The starting design was a 91-residue minibinder set against 1,4-alpha-glucan branching enzyme, or what may be a single domain of it. Nothing here was measured: the structures and the binding outcomes are all predictions.

Target: MTSKTTRDHDTIRNWAEARGGRPSRVQGDRDGGLLRLDFGEPEEALEEIGWDEFFRIFDDRGLEFIYQDHLASGEESRFNRFVRTD

Starting design: QNYDDLYKVKFTNEYLFELFIKKLSKGIKEIPIVIADKDIDYFRKKVKKNGSISVNSIIAYIIKANKVTDSKKKEKFADILEDVIEEIAEQ

Predicted structure:
Amino acid sequence: MTSKTTRDHDTIRNWAEARGGRPSRVQGDRDGGLLRLDFGEPEEALEEIGWDEFFRIFDDRGLEFIYQDHLASGEESRFNRFVRTD
Amino acid sequence: QNYDDLYKVKFTNEYLFELFIKKLSKGIKEIPIVIADKDIDYFRKKVKKNGSISVNSIIAYIIKANKVTDSKKKEKFADILEDVIEEIAEQ
């Protein structure tokens, strides 16, 4: 697995949107929500929040984005994780 | 491909589901989150009906059942869950 890491908002947005991903969080209050990307049909467990809110939370929590561009097959990968840098 | 279903966990047999539950239960021992028998039964029923279960559905269900409000705990649980899923996918 060849993973990359970034905190750059444009990189994250472009990567996600190219794959049909939407900025979301798992159900919960705004301050306690868990950041997720929602691919395909909207999931009931997720709430779409928009990129401005997504990146505000991302920066505030000191997160990094770990992602992969392609699978071993050469197809686009949807592998992604958010991890704290602290 | 292995990661096309990152948000849905497929279980081809009951052994893999039970292994998933065992590994998840072990992984959460260090955090104050409990997966009760009724939670496991709920997940089992979803897997039996659909052959799979959404990762985000598991997260949302357990966070609600444990009334977790702390973002660090939510993130830790999600991290543990995804680690277990990757372990099972390598089976």
């Amino acid at each position: 697995m060849t993973s990359k890491t970034t905190r750059d908002h444009d990189t994250i947005r472009n990567w996600a949107e190219a794959r049909g991903g939407r900025p979301s969080r798992v159900q919960g209050d705004r301050d306690g929500g868990l950041l997720r990307l929602d691919f395909g049909e909207p999931e009931e467990a997720l709430e779409e929040i928009g990129w401005d809110e997504f990146f505000r939370i991302f920066d505030d929590r000191g997160l990094e984005f770990i992602y992969q561009d392609h699978l071993a097959s050469g197809e686009e990968s949807r592998f992604n994780r958010f991890v704290r840098t602290d | 491909q292995n990661y096309d279903d990152l948000y849905k966990v497929k279980f081809t047999n009951e052994y893999l589901f039970e292994l998933f539950i065992k590994k998840l239960s072990k992984g959460i021992k260090e955090i104050p989150i409990v997966i009760a028998d009724k939670d496991i039964d709920y997940f089992r029923k979803k897997v039996k009906k659909n052959g799979s279960i959404s990762v985000n559905s598991i997260i949302a269900y357990i966070i609600k059942a444990n009334k977790v409000t702390d973002s660090k705990k939510k993130e830790k649980f999600a991290d543990i869950l995804e680690d277990v899923i990757e372990e099972i996918a390598e089976q």

The binder laid its fourth helix across the target's strands, where its Glu75, Asp79, Glu82, Asp83 and Glu86 met target arginines: Arg36, Arg81 and Arg84 on the strands, and Arg61 on a helix. From the third helix, Asn56 hydrogen-bonded to the target's Arg36 and Glu43, while the N-terminal loop rested against the target's Phe39 and Phe79. Each variant was built on the best design so far, the baseline, and compared with it. All mutations were in the binder.

The first variant combined Tyr3Leu and Lys72Gln. Tyr3, in the N-terminal loop, lay against the target's Met1, Leu71 and Phe79, and Lys72, on the fourth helix, against its Arg84. In the prediction, the pair seemed not to matter for binding. Leu3 kept only Phe79, Gln72 still leaned on Arg84, and the binder's Asp79 lost its salt bridge to the target's Arg81. The starting design remained the baseline.

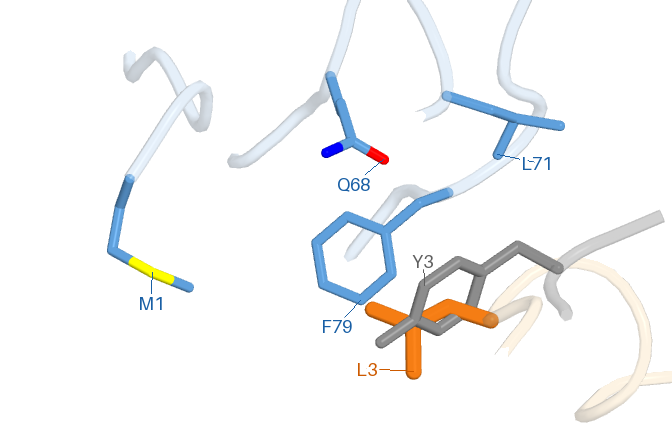
Tyr3Leu beside the target's Met1, Gln68, Leu71 and Phe79, with the old side chain in gray, the new one in orange and target residues in blue. Throughout, dashed lines are the polar contacts of just the one model drawn; some don't hold up in repeat predictions, and the text doesn't count them.

Lys74Met changed a fourth-helix residue that only grazed the target's Leu34. Predicted binding improved, and this became the baseline. Met74 settled against Leu34, probably because an uncharged, flexible side chain suits that hydrophobic spot better than lysine does. Elsewhere, the binder's Ile63 reached the target's Val26, Asp5 paired with the target's Arg78, and Asn56 exchanged its hydrogen bond to Glu43 for one to the backbone of the target's Leu37.

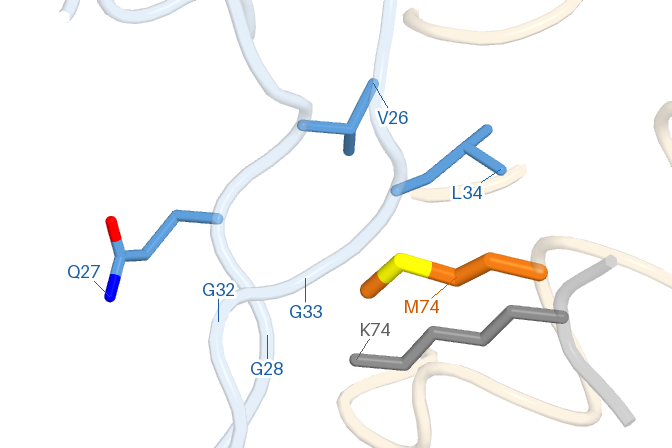
Lys74Met with the target's Val26, Gly33, Leu34 and neighbouring residues.

Asn56Tyr and Ser57Asn came together on the third helix. Asn56 hydrogen-bonded to the target's Arg36 and Leu37 backbone and touched its Leu46; Ser57 hydrogen-bonded to its Glu43. The computed call was that binding was sharply down. Tyr56 lay against Arg36 and Leu46 without the hydrogen bonds, and Asn57 merely brushed the target's Ala45. The binder's Thr69 also lost its backbone bond to the target's Asp29. Trading well-placed polar groups for bulk was a plausible cause, though the two mutations could not be separated.

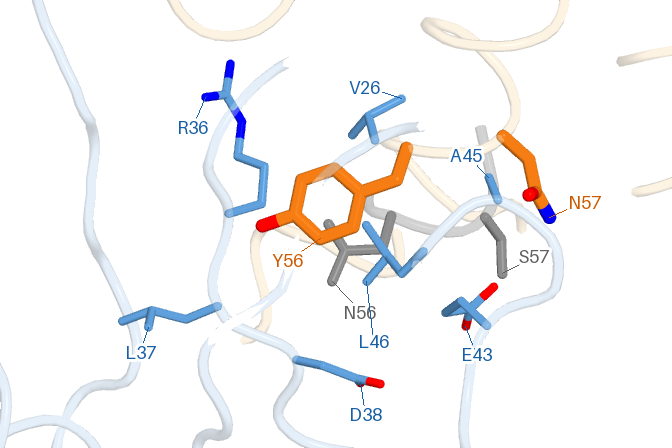
Asn56Tyr and Ser57Asn near the target's Arg36, Leu37, Glu43, Ala45 and Leu46.

Asp5Asn removed the charge from a loop residue that formed a salt bridge with the target's Arg78. This left predicted affinity about as it was, and was not kept. Asn5 made no lasting contact with the target, so that loop-to-loop bridge apparently contributed little.

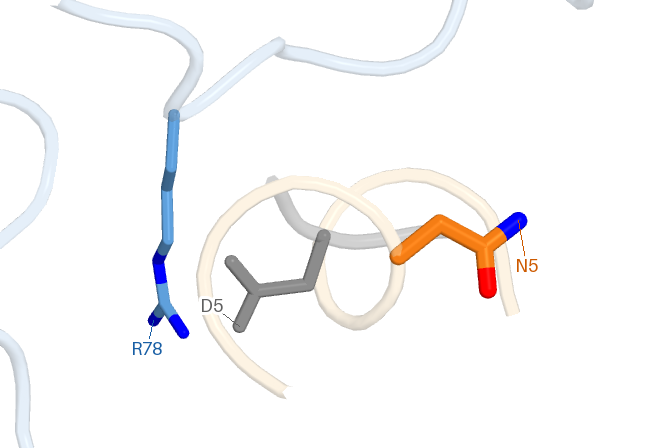
Asp5Asn and the target's Arg78.

Tyr3Glu was paired with Lys72Asp. In this baseline Tyr3 had no persistent target contact, and Lys72 only skimmed the target's Arg84. The variant was predicted to gain affinity, and both mutations were carried forward. Glu3 stayed unengaged, but Asp72 formed salt bridges with the target's Arg61 and Arg84, and the binder's Ser71 gained a hydrogen bond to the backbone of the target's Gly33. Reversing a positive charge beside arginines was the likelier explanation, consistent with neutral Gln72 having brought no gain, although Asp72 was never tried alone.

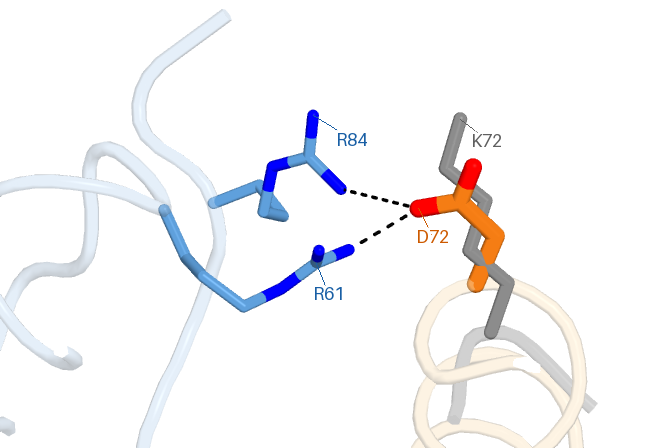
Lys72Asp with the target's Arg61 and Arg84.

Ser71Thr added a methyl group at the start of the fourth helix, where serine bonded to the target's Gly33 backbone and touched its Arg61. With threonine in the sequence, expected affinity was essentially unchanged, so the baseline stood. Thr71 contacted the target's Asp31, Gly33 and Arg61 but lacked the hydrogen bond. The binder's Lys64 found the target's Glu44 while other small contacts lapsed, and the changes may simply have cancelled.

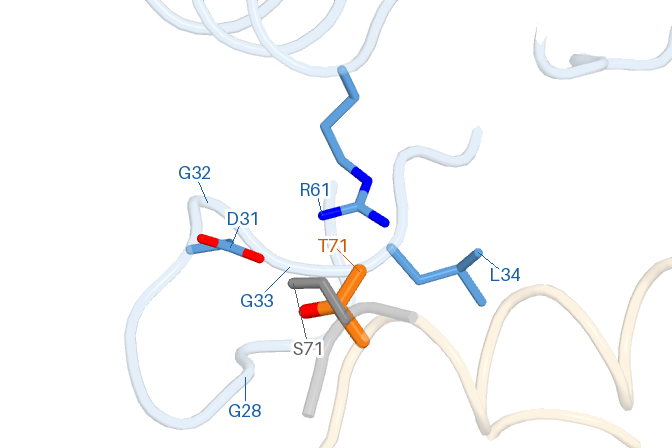
Ser71Thr among the target's Asp31, Gly33, Leu34 and Arg61.

Ile63Thr and Glu75Asp were tried together. Ile63, on the third helix, rested on the target's Val26, while Glu75 lay against its Leu34 and bridged to its Arg61 and Arg84. The pair seemed to hurt modelled binding badly. The binder shifted on the target, Thr63 lost hold of Val26, and Asp75 kept Leu34 but neither salt bridge. The binder's Asp72 also let go of Arg61. Either the lost hydrophobic contact or the shorter acid could have been responsible.

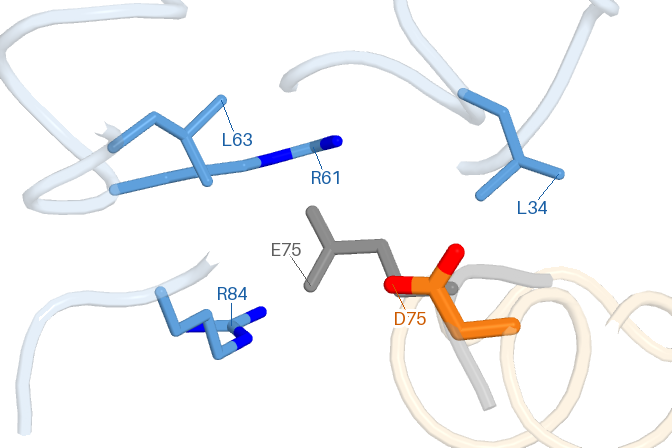
Glu75Asp with the target's Leu34, Arg61, Leu63 and Arg84.

Another variant carried Tyr7Glu and Glu86Asp. Tyr7, in the N-terminal loop, made glancing contact with the target's Arg78; Glu86, on the fourth helix, touched its Phe79 and paired with its Arg81. Predicted binding deteriorated greatly. Glu7 made a salt bridge to Arg78 and Asp86 retained Arg81, but the Phe79 contact went and the binder moved, losing its contacts with the target's Val26 and the backbones of Asp29 and Leu37. The new charge pair apparently could not compensate for poorer seating.

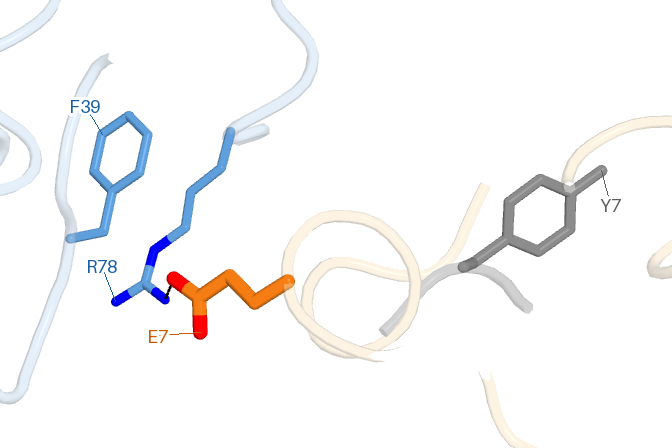
Tyr7Glu near the target's Phe39 and Arg78, with the old binder laid onto the new pose.

Glu82Asp shortened a fourth-helix acid that bridged to the target's Arg36 and lay along its Arg81. Here the prediction had binding steeply down. Asp82 paired with Arg81 instead of Arg36, and the binder's Asp72 lost its bridge to the target's Arg61. Since the charge was conserved, the trouble was probably reach: aspartate, one methylene shorter, no longer got to Arg36.

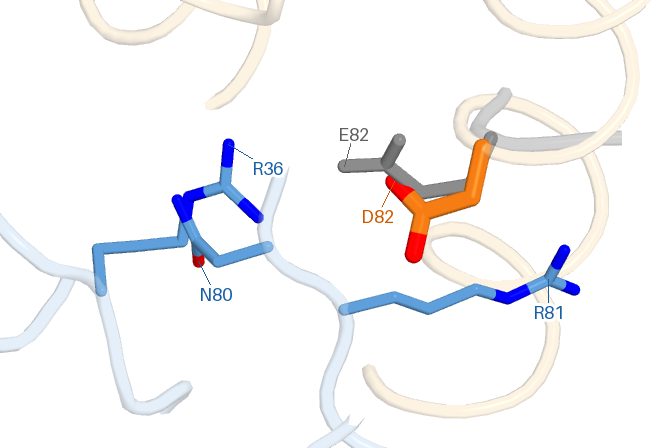
Glu82Asp with the target's Arg36, Asn80 and Arg81.

Val55Ala and Ile59Val trimmed the third helix, where Val55 just brushed the target's Arg36 and Ile59 pressed against it. Computed affinity stayed roughly where it was, and the baseline was retained. Ala55 still grazed Arg36, while Val59 made only faint contact with the target's Val26 and Leu34. The extra bulk at these positions appeared dispensable.

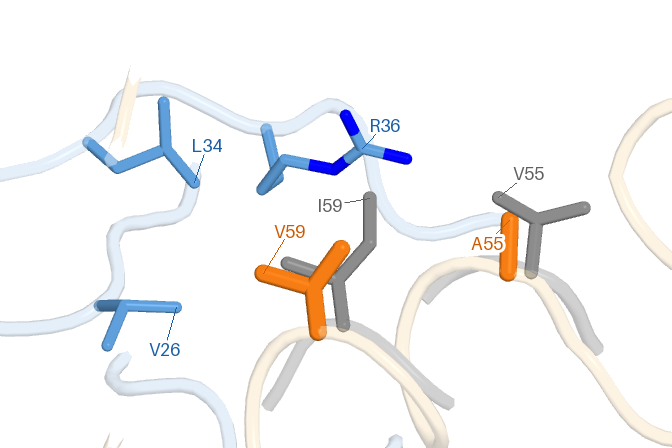
Val55Ala and Ile59Val near the target's Val26, Leu34 and Arg36.

Tyr7Gly removed the ring that lightly touched the target's Arg78. This variant was predicted to lose affinity. Gly7 had no stable contact, and the binder's Glu75 no longer lay against the target's Arg61. Such small contact changes hardly explained the result; glycine may have loosened the loop, or the ring may have helped support the binder itself.

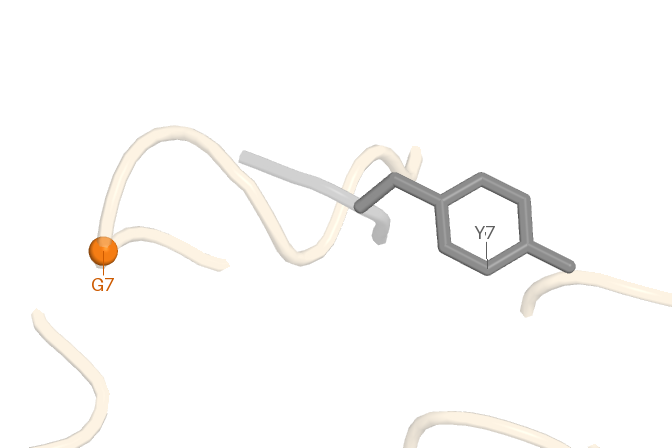
Tyr7Gly with the old binder laid onto the new pose and no target residue close enough to be drawn.

Ser57Lys altered a third-helix residue that was by now only marginally in touch with the target's Glu43. Once lysine was in place, expected affinity was much the same, and it was not adopted. Lys57 did form a salt bridge with Glu43, but a pairing between flexible surface side chains may barely repay the cost of ordering and desolvating them.

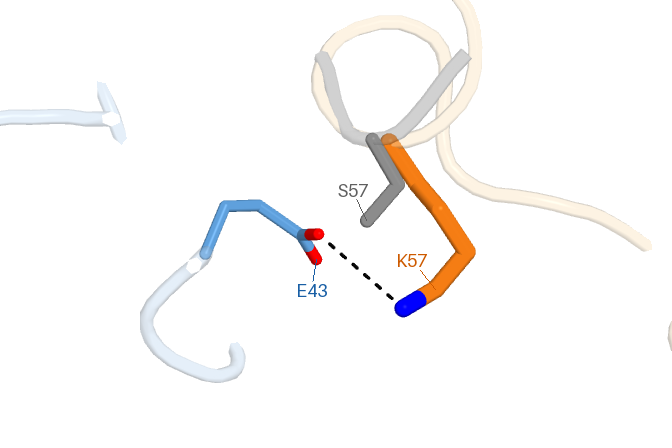
Ser57Lys and the target's Glu43.

Asn56Asp came with Ile63Val. Asn56 hydrogen-bonded to the target's Arg36 and Leu37 backbone, and Ile63 sat on its Val26. Together they seemed to hurt predicted binding. Asp56 gained a salt bridge to Arg36 but lost the backbone bond, and Val63 scarcely reached Val26. Aspartate lacks asparagine's hydrogen-bond donor, which might account for the loss, as might the smaller side chain at 63.

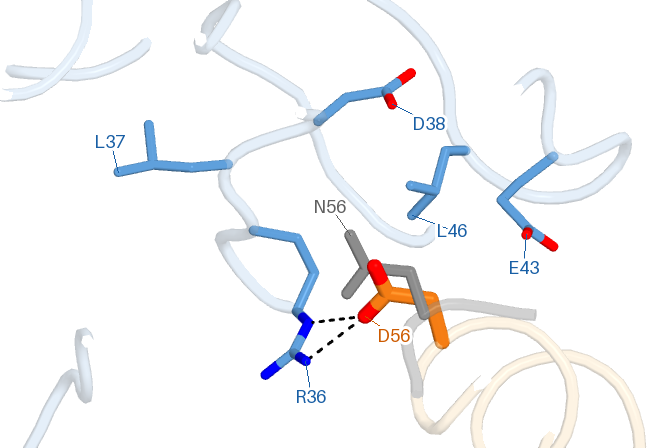
Asn56Asp with the target's Arg36, Leu37, Asp38, Glu43 and Leu46.

Ser71Thr returned alongside Glu82His. Ser71 was bonded to the target's Gly33 backbone and touched its Arg61, while Glu82 bridged to its Arg36 and lay along its Arg81. Modelled binding improved, and both mutations entered the baseline. This time Thr71 kept the Gly33 bond and added one to the target's Asp31. His82 hydrogen-bonded to Arg36 and stayed against Arg81. Because Ser71Thr alone had made little difference, the gain presumably came from histidine or from the combination. Taken with Glu82Asp, this suggested that engaging Arg36 mattered more than carrying a negative charge.

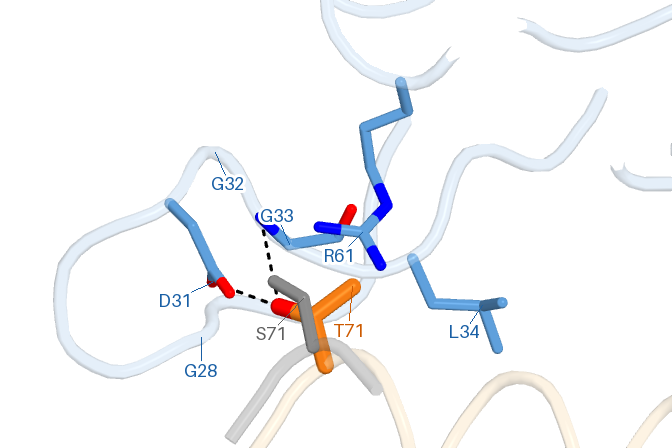
Ser71Thr with the target's Asp31, Gly33, Leu34 and Arg61.

Glu86Asp was then tried alone, at the residue that touched the target's Phe79 and paired with its Arg81. The computed verdict was that binding was down. Asp86 kept the salt bridge but lost Phe79, and the binder's Thr71 lost its bond to the target's Asp31. Glutamate's extra methylene probably supplied useful packing, which may also have been part of the earlier loss with Tyr7Glu.

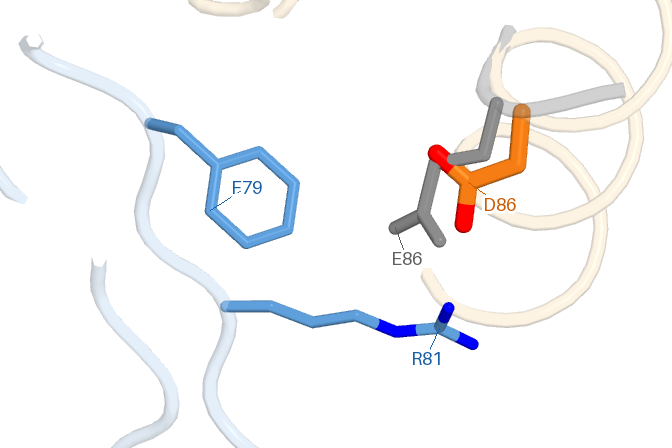
Glu86Asp with the target's Phe79 and Arg81.

Asn56Leu and Ile63Lys replaced, respectively, the amide bonded to the target's Arg36 and Leu37 backbone and the hydrophobic side chain on its Val26. They greatly weakened predicted affinity. Leu56 touched the target's Arg36, Glu43 and Leu46 but could offer no side-chain hydrogen bonds. Lys63 stayed on Val26 and bonded to the target's Gln27 backbone, while the binder's Asp70 came close to the like-charged Asp29 of the target. Every replacement of Asn56 had lost the Leu37 bond and fared worse, suggesting that the bond mattered, but each came with a second mutation.

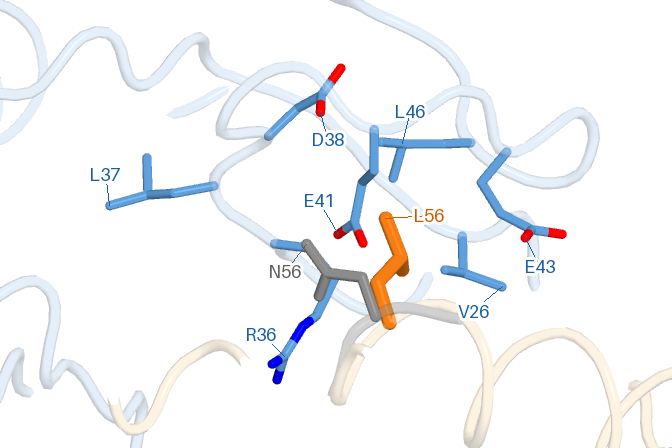
Asn56Leu near the target's Arg36, Leu37, Glu43 and Leu46.

Thr71Met was combined with Glu75Asp. Thr71 hydrogen-bonded to the target's Asp31 and Gly33 backbone, and Glu75 touched its Leu34 while bridging to its Arg61 and Arg84. The variant was expected to lose affinity. Met71 spread over the target's Gly28, Arg30, Gly33 and Leu34 and made a backbone bond to Asp29, but gave up threonine's hydrogen bonds. Asp75 kept its bridges yet lost Leu34, and the binder's Asp72 released Arg61. Both variants containing Asp75 had broken that last bridge, hinting that the shorter acid disturbed its neighbour, though Met71 could equally have contributed.

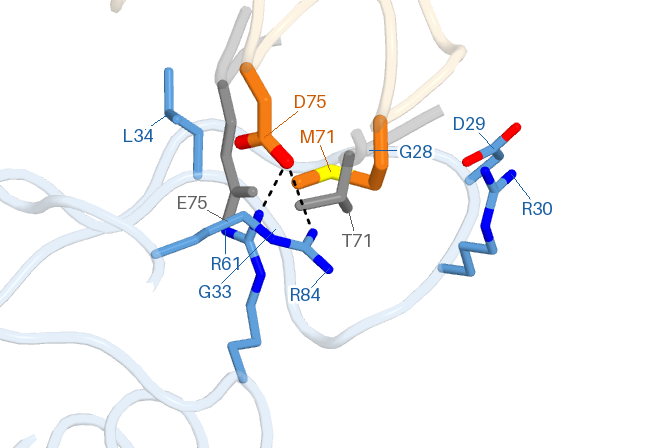
Thr71Met and Glu75Asp with the target's Gly28, Asp29, Arg30, Gly33, Leu34, Arg61 and Arg84.

The best design overall carried Tyr3Glu, Ser71Thr, Lys72Asp, Lys74Met and Glu82His. It was predicted to bind far better than the starting design, with a confidently modelled interface.

Final design: QNEDDLYKVKFTNEYLFELFIKKLSKGIKEIPIVIADKDIDYFRKKVKKNGSISVNSIIAYIIKANKVTDTDKMEKFADILHDVIEEIAEQ

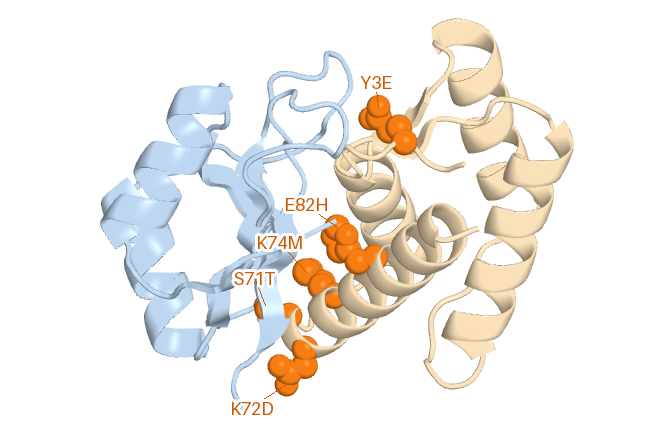
The final complex, with the target in pale blue, the binder in pale orange and side chains that differ from the start as orange spheres.

For this target, the predictions favored a fourth helix that answered the arginines with side chains of the right length. Binder Asp72 and Glu75 served the target's Arg61 and Arg84, while Asp79, Asp83 and Glu86 gathered around its Arg81, with Glu86 also reaching Phe79. Position 82 needed to engage the target's Arg36, as glutamate and histidine did. The target's Val26 and Leu34 were best met by hydrophobic side chains, Met74 and probably Ile63. Small hydrogen-bonding residues appeared to suit 56 and 71, asparagine for the target's Arg36 and Leu37 backbone and serine or threonine for the loop around its Gly33, and tyrosine was worth keeping at 7. Peripheral salt bridges from 5 and 57 counted for little. The predictions argued against lysine at 74 and probably 72, glycine at 7, exchanging the hydrogen bonds at 56 for bulk, and shortening glutamate to aspartate at 82, 86 and probably 75.